# Substitutions in a nanobody against the AMP-binding protein from *Xenorhabdus bovienii*

The target is the AMP-binding protein from *Xenorhabdus bovienii*, possibly a single domain of it. Both chains are numbered sequentially from the first residue shown.

Target: QASPLSARDRVLQFTAVAFDTAVSEIFPTLAAGATLILRPTHLHIPDTEFNAFLQEQRITVLDVPTAFWHLWVQELAAGRCSFSRYLRTVTV

Starting nanobody, the binder: QVQLQESGGGLVQAGGSLRLSCAASGTSGSVNLVGWYRQAPGKERELVAGIASGYLTVYADSVKGRFTISRDNAKNTVYLQMNSLKPEDTAVYYCAVDVNPYYPRRGPYEYWGQGTQVTVSS

This is the structural model for those sequences.
């Protein structure tokens, strides 16, 4: 069940900083009092390291590109990883 | 073999609401991946919303904050609550599920429904 952002959320900023992210990611996160976590540039595919990062940082919400989501689901369906239990909502 | 039946589509004015249902039959097992896709005339089918692993909700950016996906495990039924509907939401909506996510197959979903038409008039 999806819910609005709250102060308890930890939001991963997936989009590169050079893109205009202030309106779409940064401001809503700050307005909710949530924590914004920047994605390390080397974590650009949904591999074991990416999923471990989500768990280590307790990410609850993130937006991802459609192609990334499809690859991520393929890895999960193959049984190579599982979603972090902290993760509650993904936007595509 | 799993069969999916969508219902709840129809004609509604912009700003209105509809709730789509997807009932699974053919097995009594749990659904591990479930999603709603939509296809408007002349467009490719796109993800609308989904539930992964029974708890992780997924939304297309275009419907975030307006649509809510949920599941009633006792009825093996998934719902898509669609609020604040816009003419751009007009499409055939398809339910898709995967009851065995580890078995090799094409794409992330194994079974697809026949679709239910949603039409939002201005």

All structures and outcomes below are computed with a structure prediction model, not measured, and no experiment has confirmed them.

## L56V, Y59T and Y102F

The first candidate takes L to V at position 56, Y to T at position 59 and Y to F at position 102. The interaction between the target and this variant is predicted to be essentially unaffected, so the starting design remains the running best. In CDR2, L56 packs along target F83, L87, R88, T89 and V90, while the shorter V56 keeps only F83 and L87. T59 loses the tyrosine's packing on A2 and T89 but keeps its backbone pairing with V90 and V92. Binder S53 now packs on F83, which may offset part of the loss. F102, in CDR3, only grazes A77.

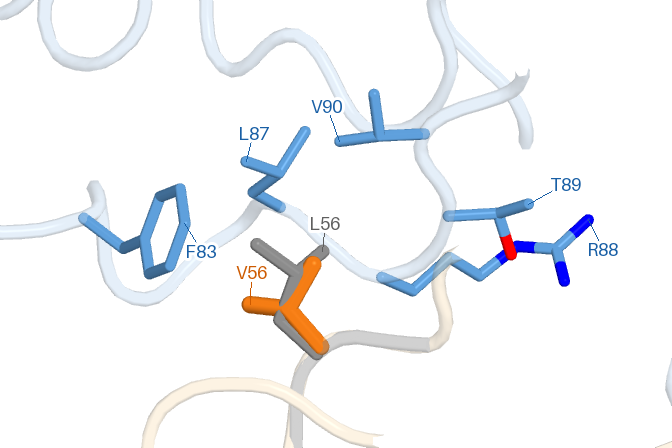
L to V at position 56, with the old side chain in gray, the new one in orange and target residues F83, L87, R88, T89 and V90 in blue. Only one of the repeated predictions is pictured each time, with dashes for its possible hydrogen bonds; the text follows the consensus of the predictions, so the two can differ.

## V34M, Y55G and L56V

This candidate combines V to M at position 34, Y to G at position 55 and L to V at position 56. The binder is predicted to bind far more weakly than the running best, which stays in place. In the running best, the Y55 side chain hydrogen-bonds to the backbone of target F83 and S84 and packs on R85. Glycine has no side chain to do either, a likely part of the problem. V34, in CDR1, has no lasting contact with the target. The model finds no reliable placement for the variant, so its new contacts are unknown and the three effects cannot be separated.

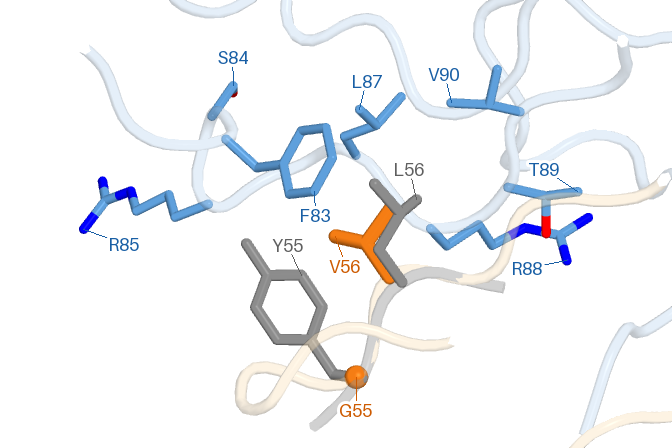
Y to G at position 55 and L to V at position 56, with target residues F83, S84, R85, L87, R88, T89 and V90.

## S53A, Y55V and Y59G

Here S becomes A at position 53, Y becomes V at position 55 and Y becomes G at position 59, all in CDR2. Together they leave the binder's predicted hold on the target much looser than in the running best, and they are not carried forward. S53 only brushes target F83, but Y55 bonds to the F83 and S84 backbone, and Y59 packs on A2 and T89. Valine cannot make a side-chain hydrogen bond, and glycine offers no side chain to pack, so the loss of both tyrosines may matter. No trustworthy pose emerges to show which change is responsible.

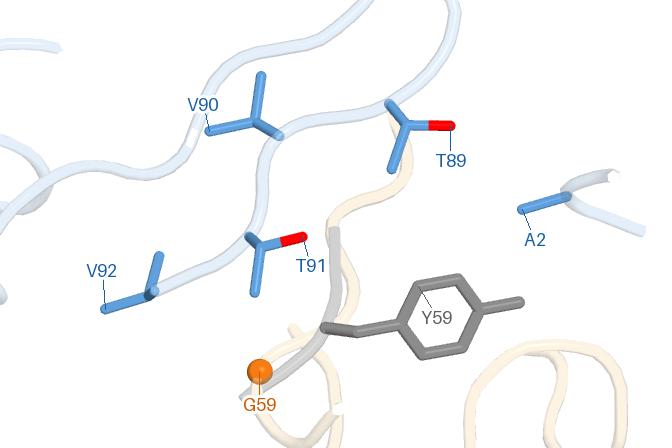
Y to G at position 59, with target residues A2, T89, V90, T91 and V92.

## P101D

A single substitution comes next: P to D at position 101, in CDR3. The interaction between the target and this variant is predicted to suffer badly, and the running best is unchanged. P101 lies lightly against target A77 and A78, two small nonpolar residues. A negative charge is probably unwelcome beside them, since they offer it no partner. The model cannot place this variant dependably, so that remains an inference from the earlier contacts.

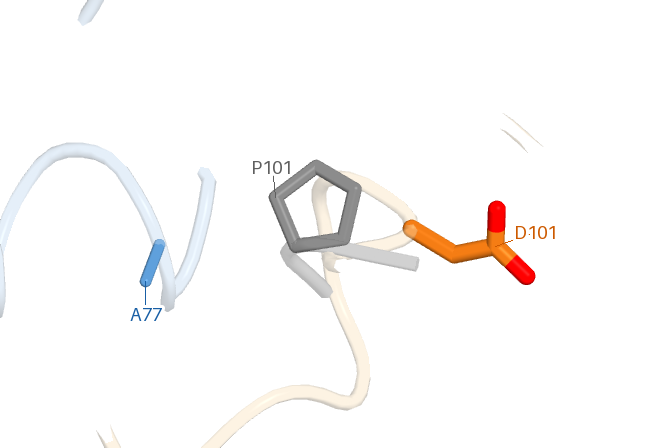
P to D at position 101, laid onto the earlier design's pose, with target residue A77.

## Y102S

The neighboring CDR3 position is evaluated alone, with Y to S at position 102. This binder is predicted to bind far more weakly than the running best, so Y102 stays. The contacts do not explain so large an effect, because Y102 has no steady contact with the target. One possibility is that the loop needs an aromatic ring here: phenylalanine, which keeps the ring, appears in the first candidate without a clear penalty.

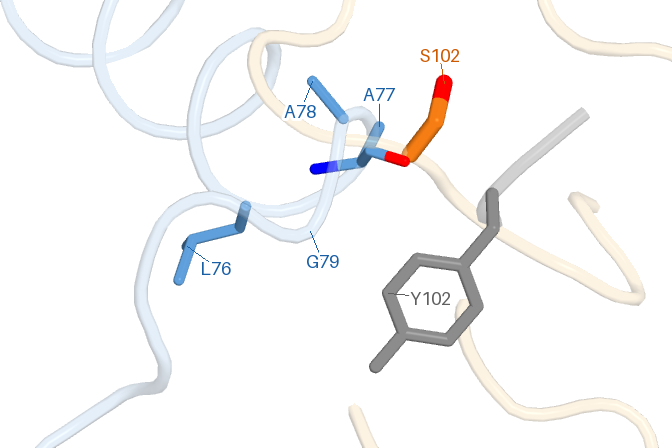
Y to S at position 102, laid onto the earlier design's pose, with target residues L76, A77, A78 and G79.

## S53Q, V58K and P108S

S to Q at position 53, V to K at position 58 and P to S at position 108 are tried together. They leave the predicted hold on the target far looser than before, and the running best is kept. V58 packs on target W69 and V90, a nonpolar setting where lysine's charge is probably a poor fit. P108 packs on V73, and S53 lightly touches F83. With no dependable pose and three simultaneous changes, the lysine is a suspect rather than an established cause.

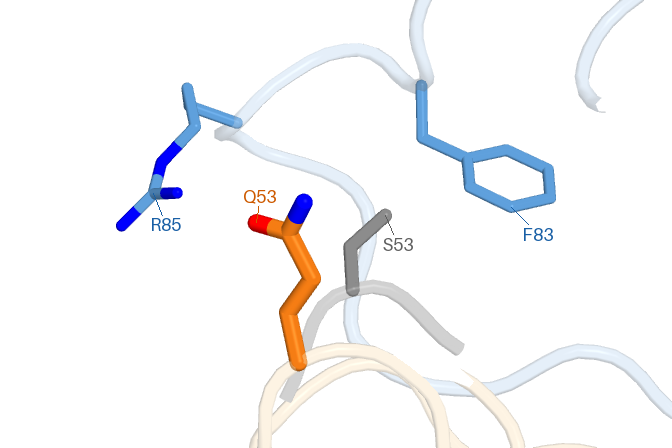
S to Q at position 53, laid onto the earlier design's pose, with target residues F83 and R85.

## T57E

This candidate changes T to E at position 57, in the middle of CDR2. The interaction between the target and the variant is predicted to benefit, and E57 enters the running best. The T57 side chain hydrogen-bonds to target T89 and to the backbone of R88. E57 gives up those bonds, but its side chain instead bonds to the backbone of Q1 and A2 and packs on Q1. The backbone pairing with R88 and V90 persists. The longer glutamate probably helps by reaching a part of the target that threonine does not.

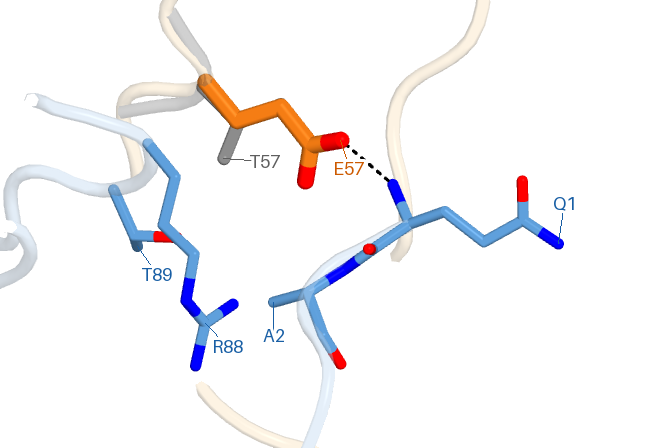
T to E at position 57, with target residues Q1, A2, R88 and T89.

## L33Q, A52K and Y55P

Building on E57, this candidate has L to Q at position 33, A to K at position 52 and Y to P at position 55. It is predicted to bind far more weakly than the running best, and none of its substitutions is kept. A52 is a small residue packed on target F83, where a long, charged lysine is likely to fit poorly. Proline also removes the Y55 side chain's bonds to the F83 and S84 backbone. L33 makes no steady contact. Without a reliable pose, the blame cannot be divided.

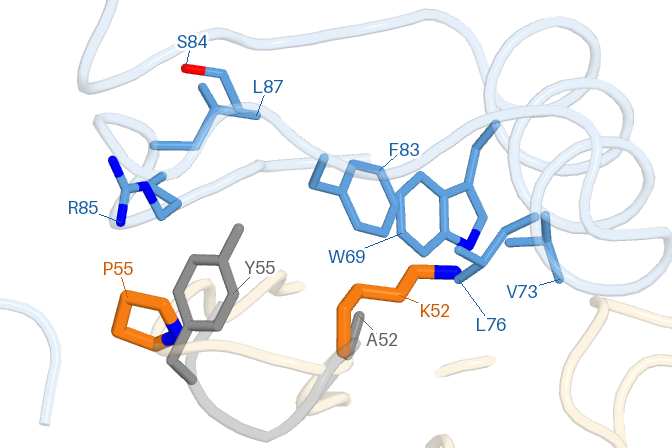
A to K at position 52 and Y to P at position 55, laid onto the earlier design's pose, with target residues W69, V73, L76, F83, S84, R85 and L87.

## L56W, Y59H and P101W

L to W at position 56, Y to H at position 59 and P to W at position 101 form the next set. They leave the predicted hold on the target much looser, and the running best does not change. L56 is already packed against target F83, L87, R88, T89 and V90, so the bulk of tryptophan may be hard to accommodate. P101 sits lightly on L76 and A77, where a second tryptophan adds more bulk. The variant's pose is unreliable, and the roles of the three changes remain unresolved.

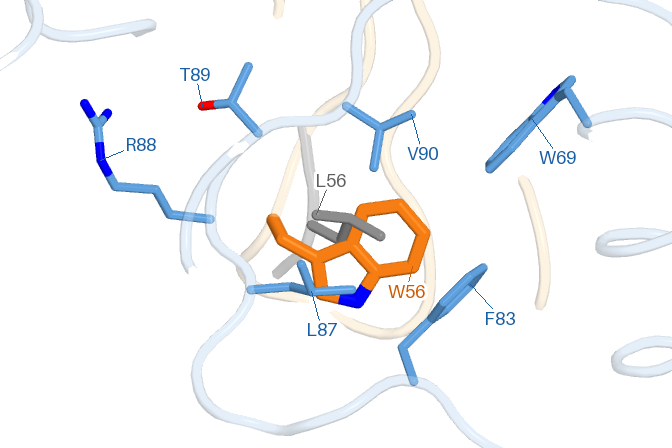
L to W at position 56, laid onto the earlier design's pose, with target residues W69, F83, L87, R88, T89 and V90.

## Y55P, E57Q and Y59F

This candidate takes Y to P at position 55, E to Q at position 57 and Y to F at position 59. The interaction between the target and the variant is predicted to be largely unaffected, so the running best stands. P55 loses the bonds to the F83 and S84 backbone but packs on target R88. Q57 loses its contacts with Q1 and A2, and F59 keeps A2 but not T89. Backbone pairing survives at both 57 and 59. Binder D61 also no longer sits near the like-charged target D63, a relief that may help balance the losses.

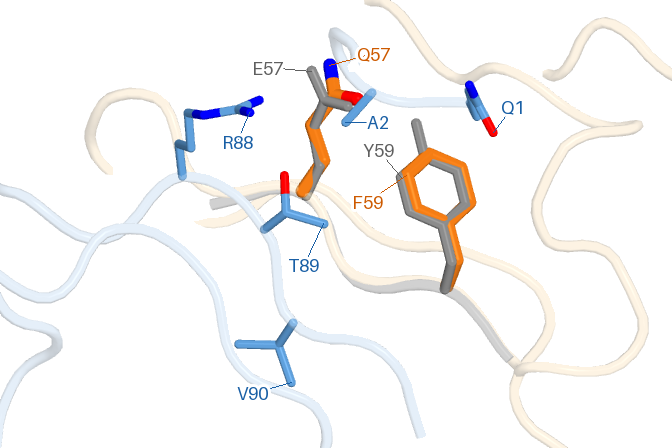
E to Q at position 57 and Y to F at position 59, with target residues Q1, A2, R88, T89 and V90.

## Y59I, P101A and R105A

Y to I at position 59 is evaluated with P to A at position 101 and R to A at position 105. This binder is predicted to bind about as strongly as the running best, which is retained. I59 drops the packing on target A2 and T89 but packs on T91 and keeps its backbone pairing with V90 and V92. Binder K64 gains a hydrogen bond to T91. A101 still grazes A77, while A105 loses R105's faint touch there. The new contacts around T91 may compensate for those lost.

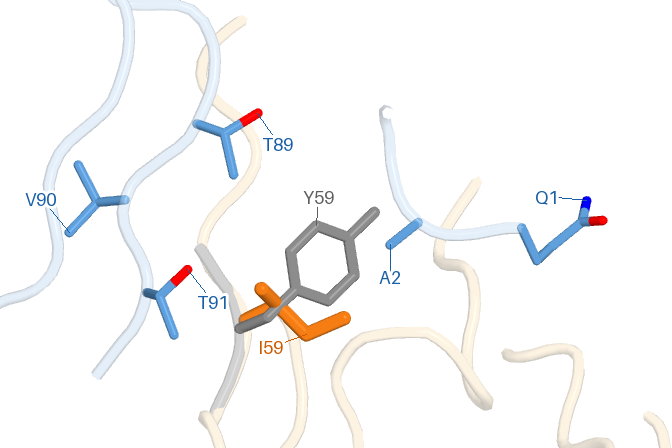
Y to I at position 59, with target residues Q1, A2, T89, V90 and T91.

## R105S

R to S at position 105 is now tested by itself. It leaves the binder's predicted hold on the target much as it was, and R105 remains in the running best. The arginine only skims target A77, and serine does not touch the target steadily. With so little contact to lose, a small effect is unsurprising.

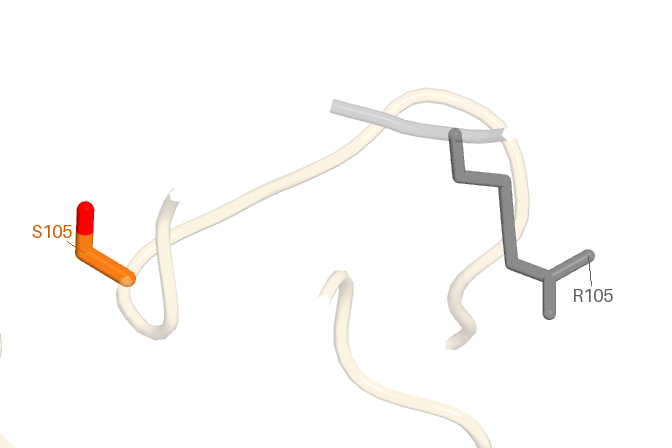
R to S at position 105, with the old binder laid onto the new pose and no target residue close enough to be drawn.

## L56V

L to V at position 56 returns, this time alone and beside E57. The interaction between the target and the variant is predicted to benefit, and V56 joins the running best. V56 gives up packing on target R88, T89 and V90 but holds F83 and L87. Meanwhile S53 packs on F83, and the Y59 side chain gains a hydrogen bond to the backbone of A2. The smaller side chain may let its neighbors settle better. In the first candidate, this substitution came with two others and without E57, so the differing results do not conflict.

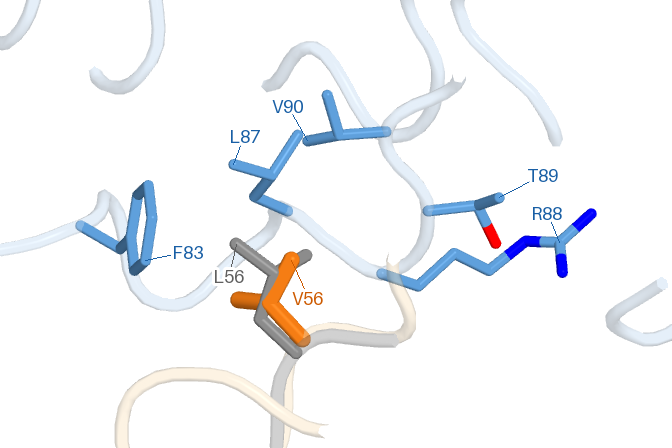
L to V at position 56 beside E57, with target residues F83, L87, R88, T89 and V90.

## L33Y, D98L and E110W

This candidate brings L to Y at position 33, D to L at position 98 and E to W at position 110. It is predicted to bind more strongly than the running best, and all three substitutions are carried forward. Y33 hydrogen-bonds to target W69 and packs on W69 and V73. L98 packs on V73, Q74 and A77, where D98 barely met V73. W110 packs on H70 and V73 and bonds to Q74, whereas E110 had no steady contact.

Framework residue Y37 also gains packing and a hydrogen bond at H70, and L47 packs on T66. In exchange, Y59 loses its bond to A2 and K64 its salt bridge with D63. Replacing acidic side chains with nonpolar and aromatic ones probably suits the surface around V73, though the three contributions are not isolated.

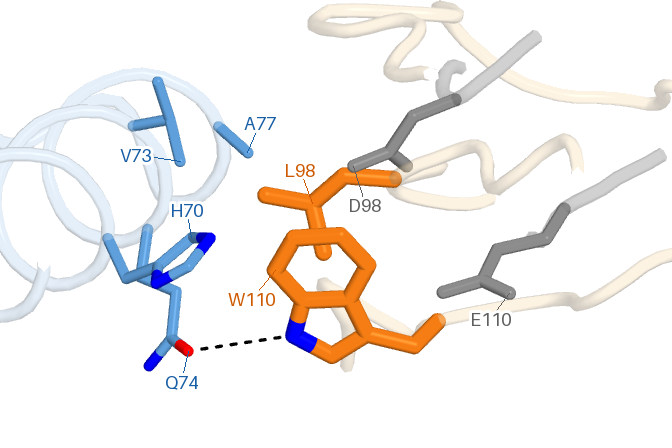
D to L at position 98 and E to W at position 110, with target residues H70, V73, Q74 and A77.

## N32Y

N to Y at position 32, in CDR1, leaves the predicted hold on the target about as it was, so N32 stays. The asparagine packs on target A77, and the larger tyrosine packs on both L76 and A77. The added contact brings no clear predicted gain, and the contacts do not show why.

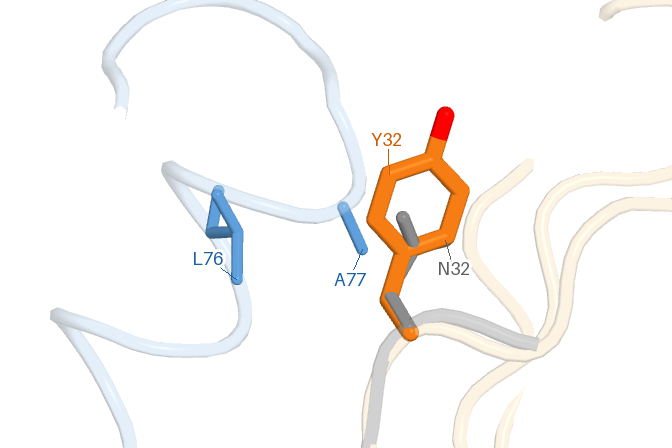
N to Y at position 32, with target residues L76 and A77.

## P108R

P to R at position 108 is examined alone in CDR3. The interaction between the target and this variant is predicted to be unaffected overall, and P108 is retained. The proline packs on target A77 and A78, while the arginine has no steady contact. This packing therefore seems to contribute little in the present design.

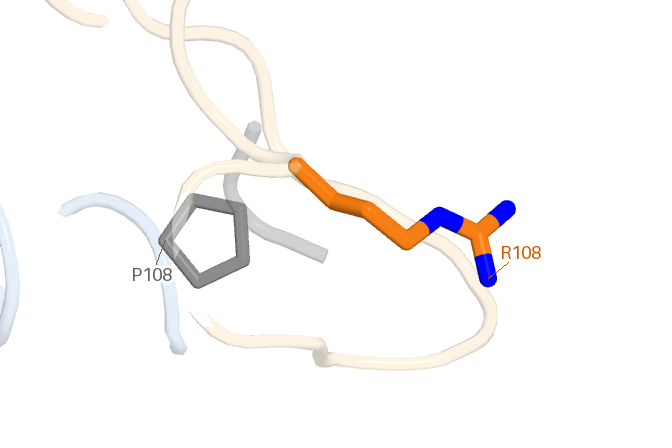
P to R at position 108, with the old binder laid onto the new pose and no target residue close enough to be drawn.

## E57T

E to T at position 57 restores the original threonine within the improved design. This binder is predicted to bind about as strongly as the running best, which keeps E57. T57 loses the glutamate's contacts with target Q1 but regains side-chain bonds to T89 and the R88 backbone. Backbone pairing with R88 and V90 is intact. The two sets of contacts may roughly balance here, so the earlier benefit of E57 appears to depend on its surroundings.

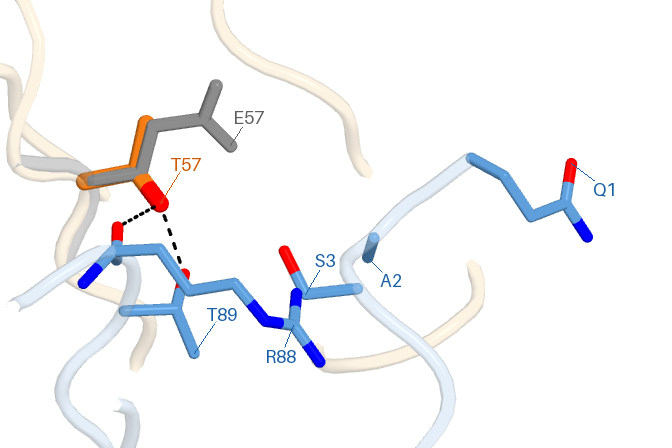
E to T at position 57, with target residues Q1, A2, S3, R88 and T89.

## Y55W

Y to W at position 55 leaves the predicted hold on the target, versus the running best, close to unchanged, and Y55 is kept. The tyrosine's bonds to the F83 and S84 backbone disappear. W55 instead packs on target F83 and bonds to the backbone of L87, but E57 loses its contacts with Q1. These gains and losses may offset one another.

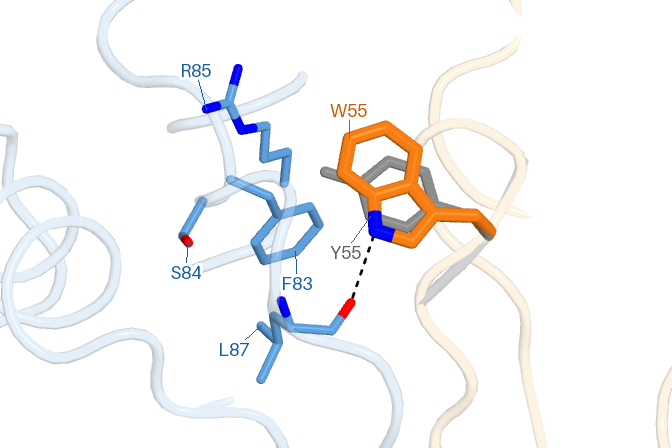
Y to W at position 55, with target residues F83, S84, R85 and L87.

## The overall best design

The overall best is the starting nanobody with L33Y, L56V, T57E, D98L and E110W. It is predicted to bind far more strongly than the starting design, with a confidently modelled interface.

Final nanobody: QVQLQESGGGLVQAGGSLRLSCAASGTSGSVNYVGWYRQAPGKERELVAGIASGYVEVYADSVKGRFTISRDNAKNTVYLQMNSLKPEDTAVYYCAVLVNPYYPRRGPYWYWGQGTQVTVSS

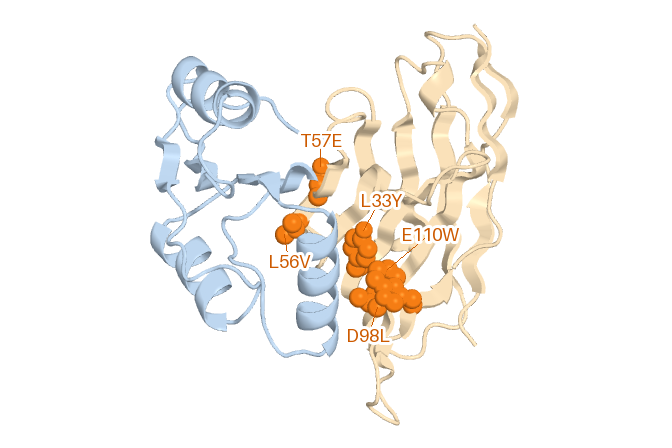
The whole final complex, with the target in pale blue, the binder in pale orange and the side chains that differ from the start as orange spheres.

## What this target wants from a binder

The predictions favor a nonpolar and aromatic surface against the target's W69, H70, V73 and A77. Y33, L98 and W110 supply it together, with polar bonds to W69 and Q74 as well. Their separate values are unknown, but acidic residues at 98 and 110 leave this area little used.

Along the strand from R88 to V92, the predictions favor keeping the backbone pairing of positions 57 and 59. Their side chains have some freedom. At 57, E is better than T in the starting design but about equal later. At 59, T, F and I are tolerated in combinations, while G and H appear only in groups that fare far worse.

Near F83, a compact nonpolar residue is favored at 56: V helps when tested alone beside E57, and W belongs to a failing group. Small A52 and nonpolar V58 look worth keeping, since lysine at either position occurs only in groups predicted to be much weaker. At 55, Y bonds well to the backbone, yet W is tolerated alone and P in one of its two combinations.

In CDR3, the clearest warnings come from single substitutions: avoid D at 101 and S at 102, where an aromatic residue seems safer. Positions 32, 105 and 108 offer little predicted gain from the single changes tried, so effort is better spent elsewhere.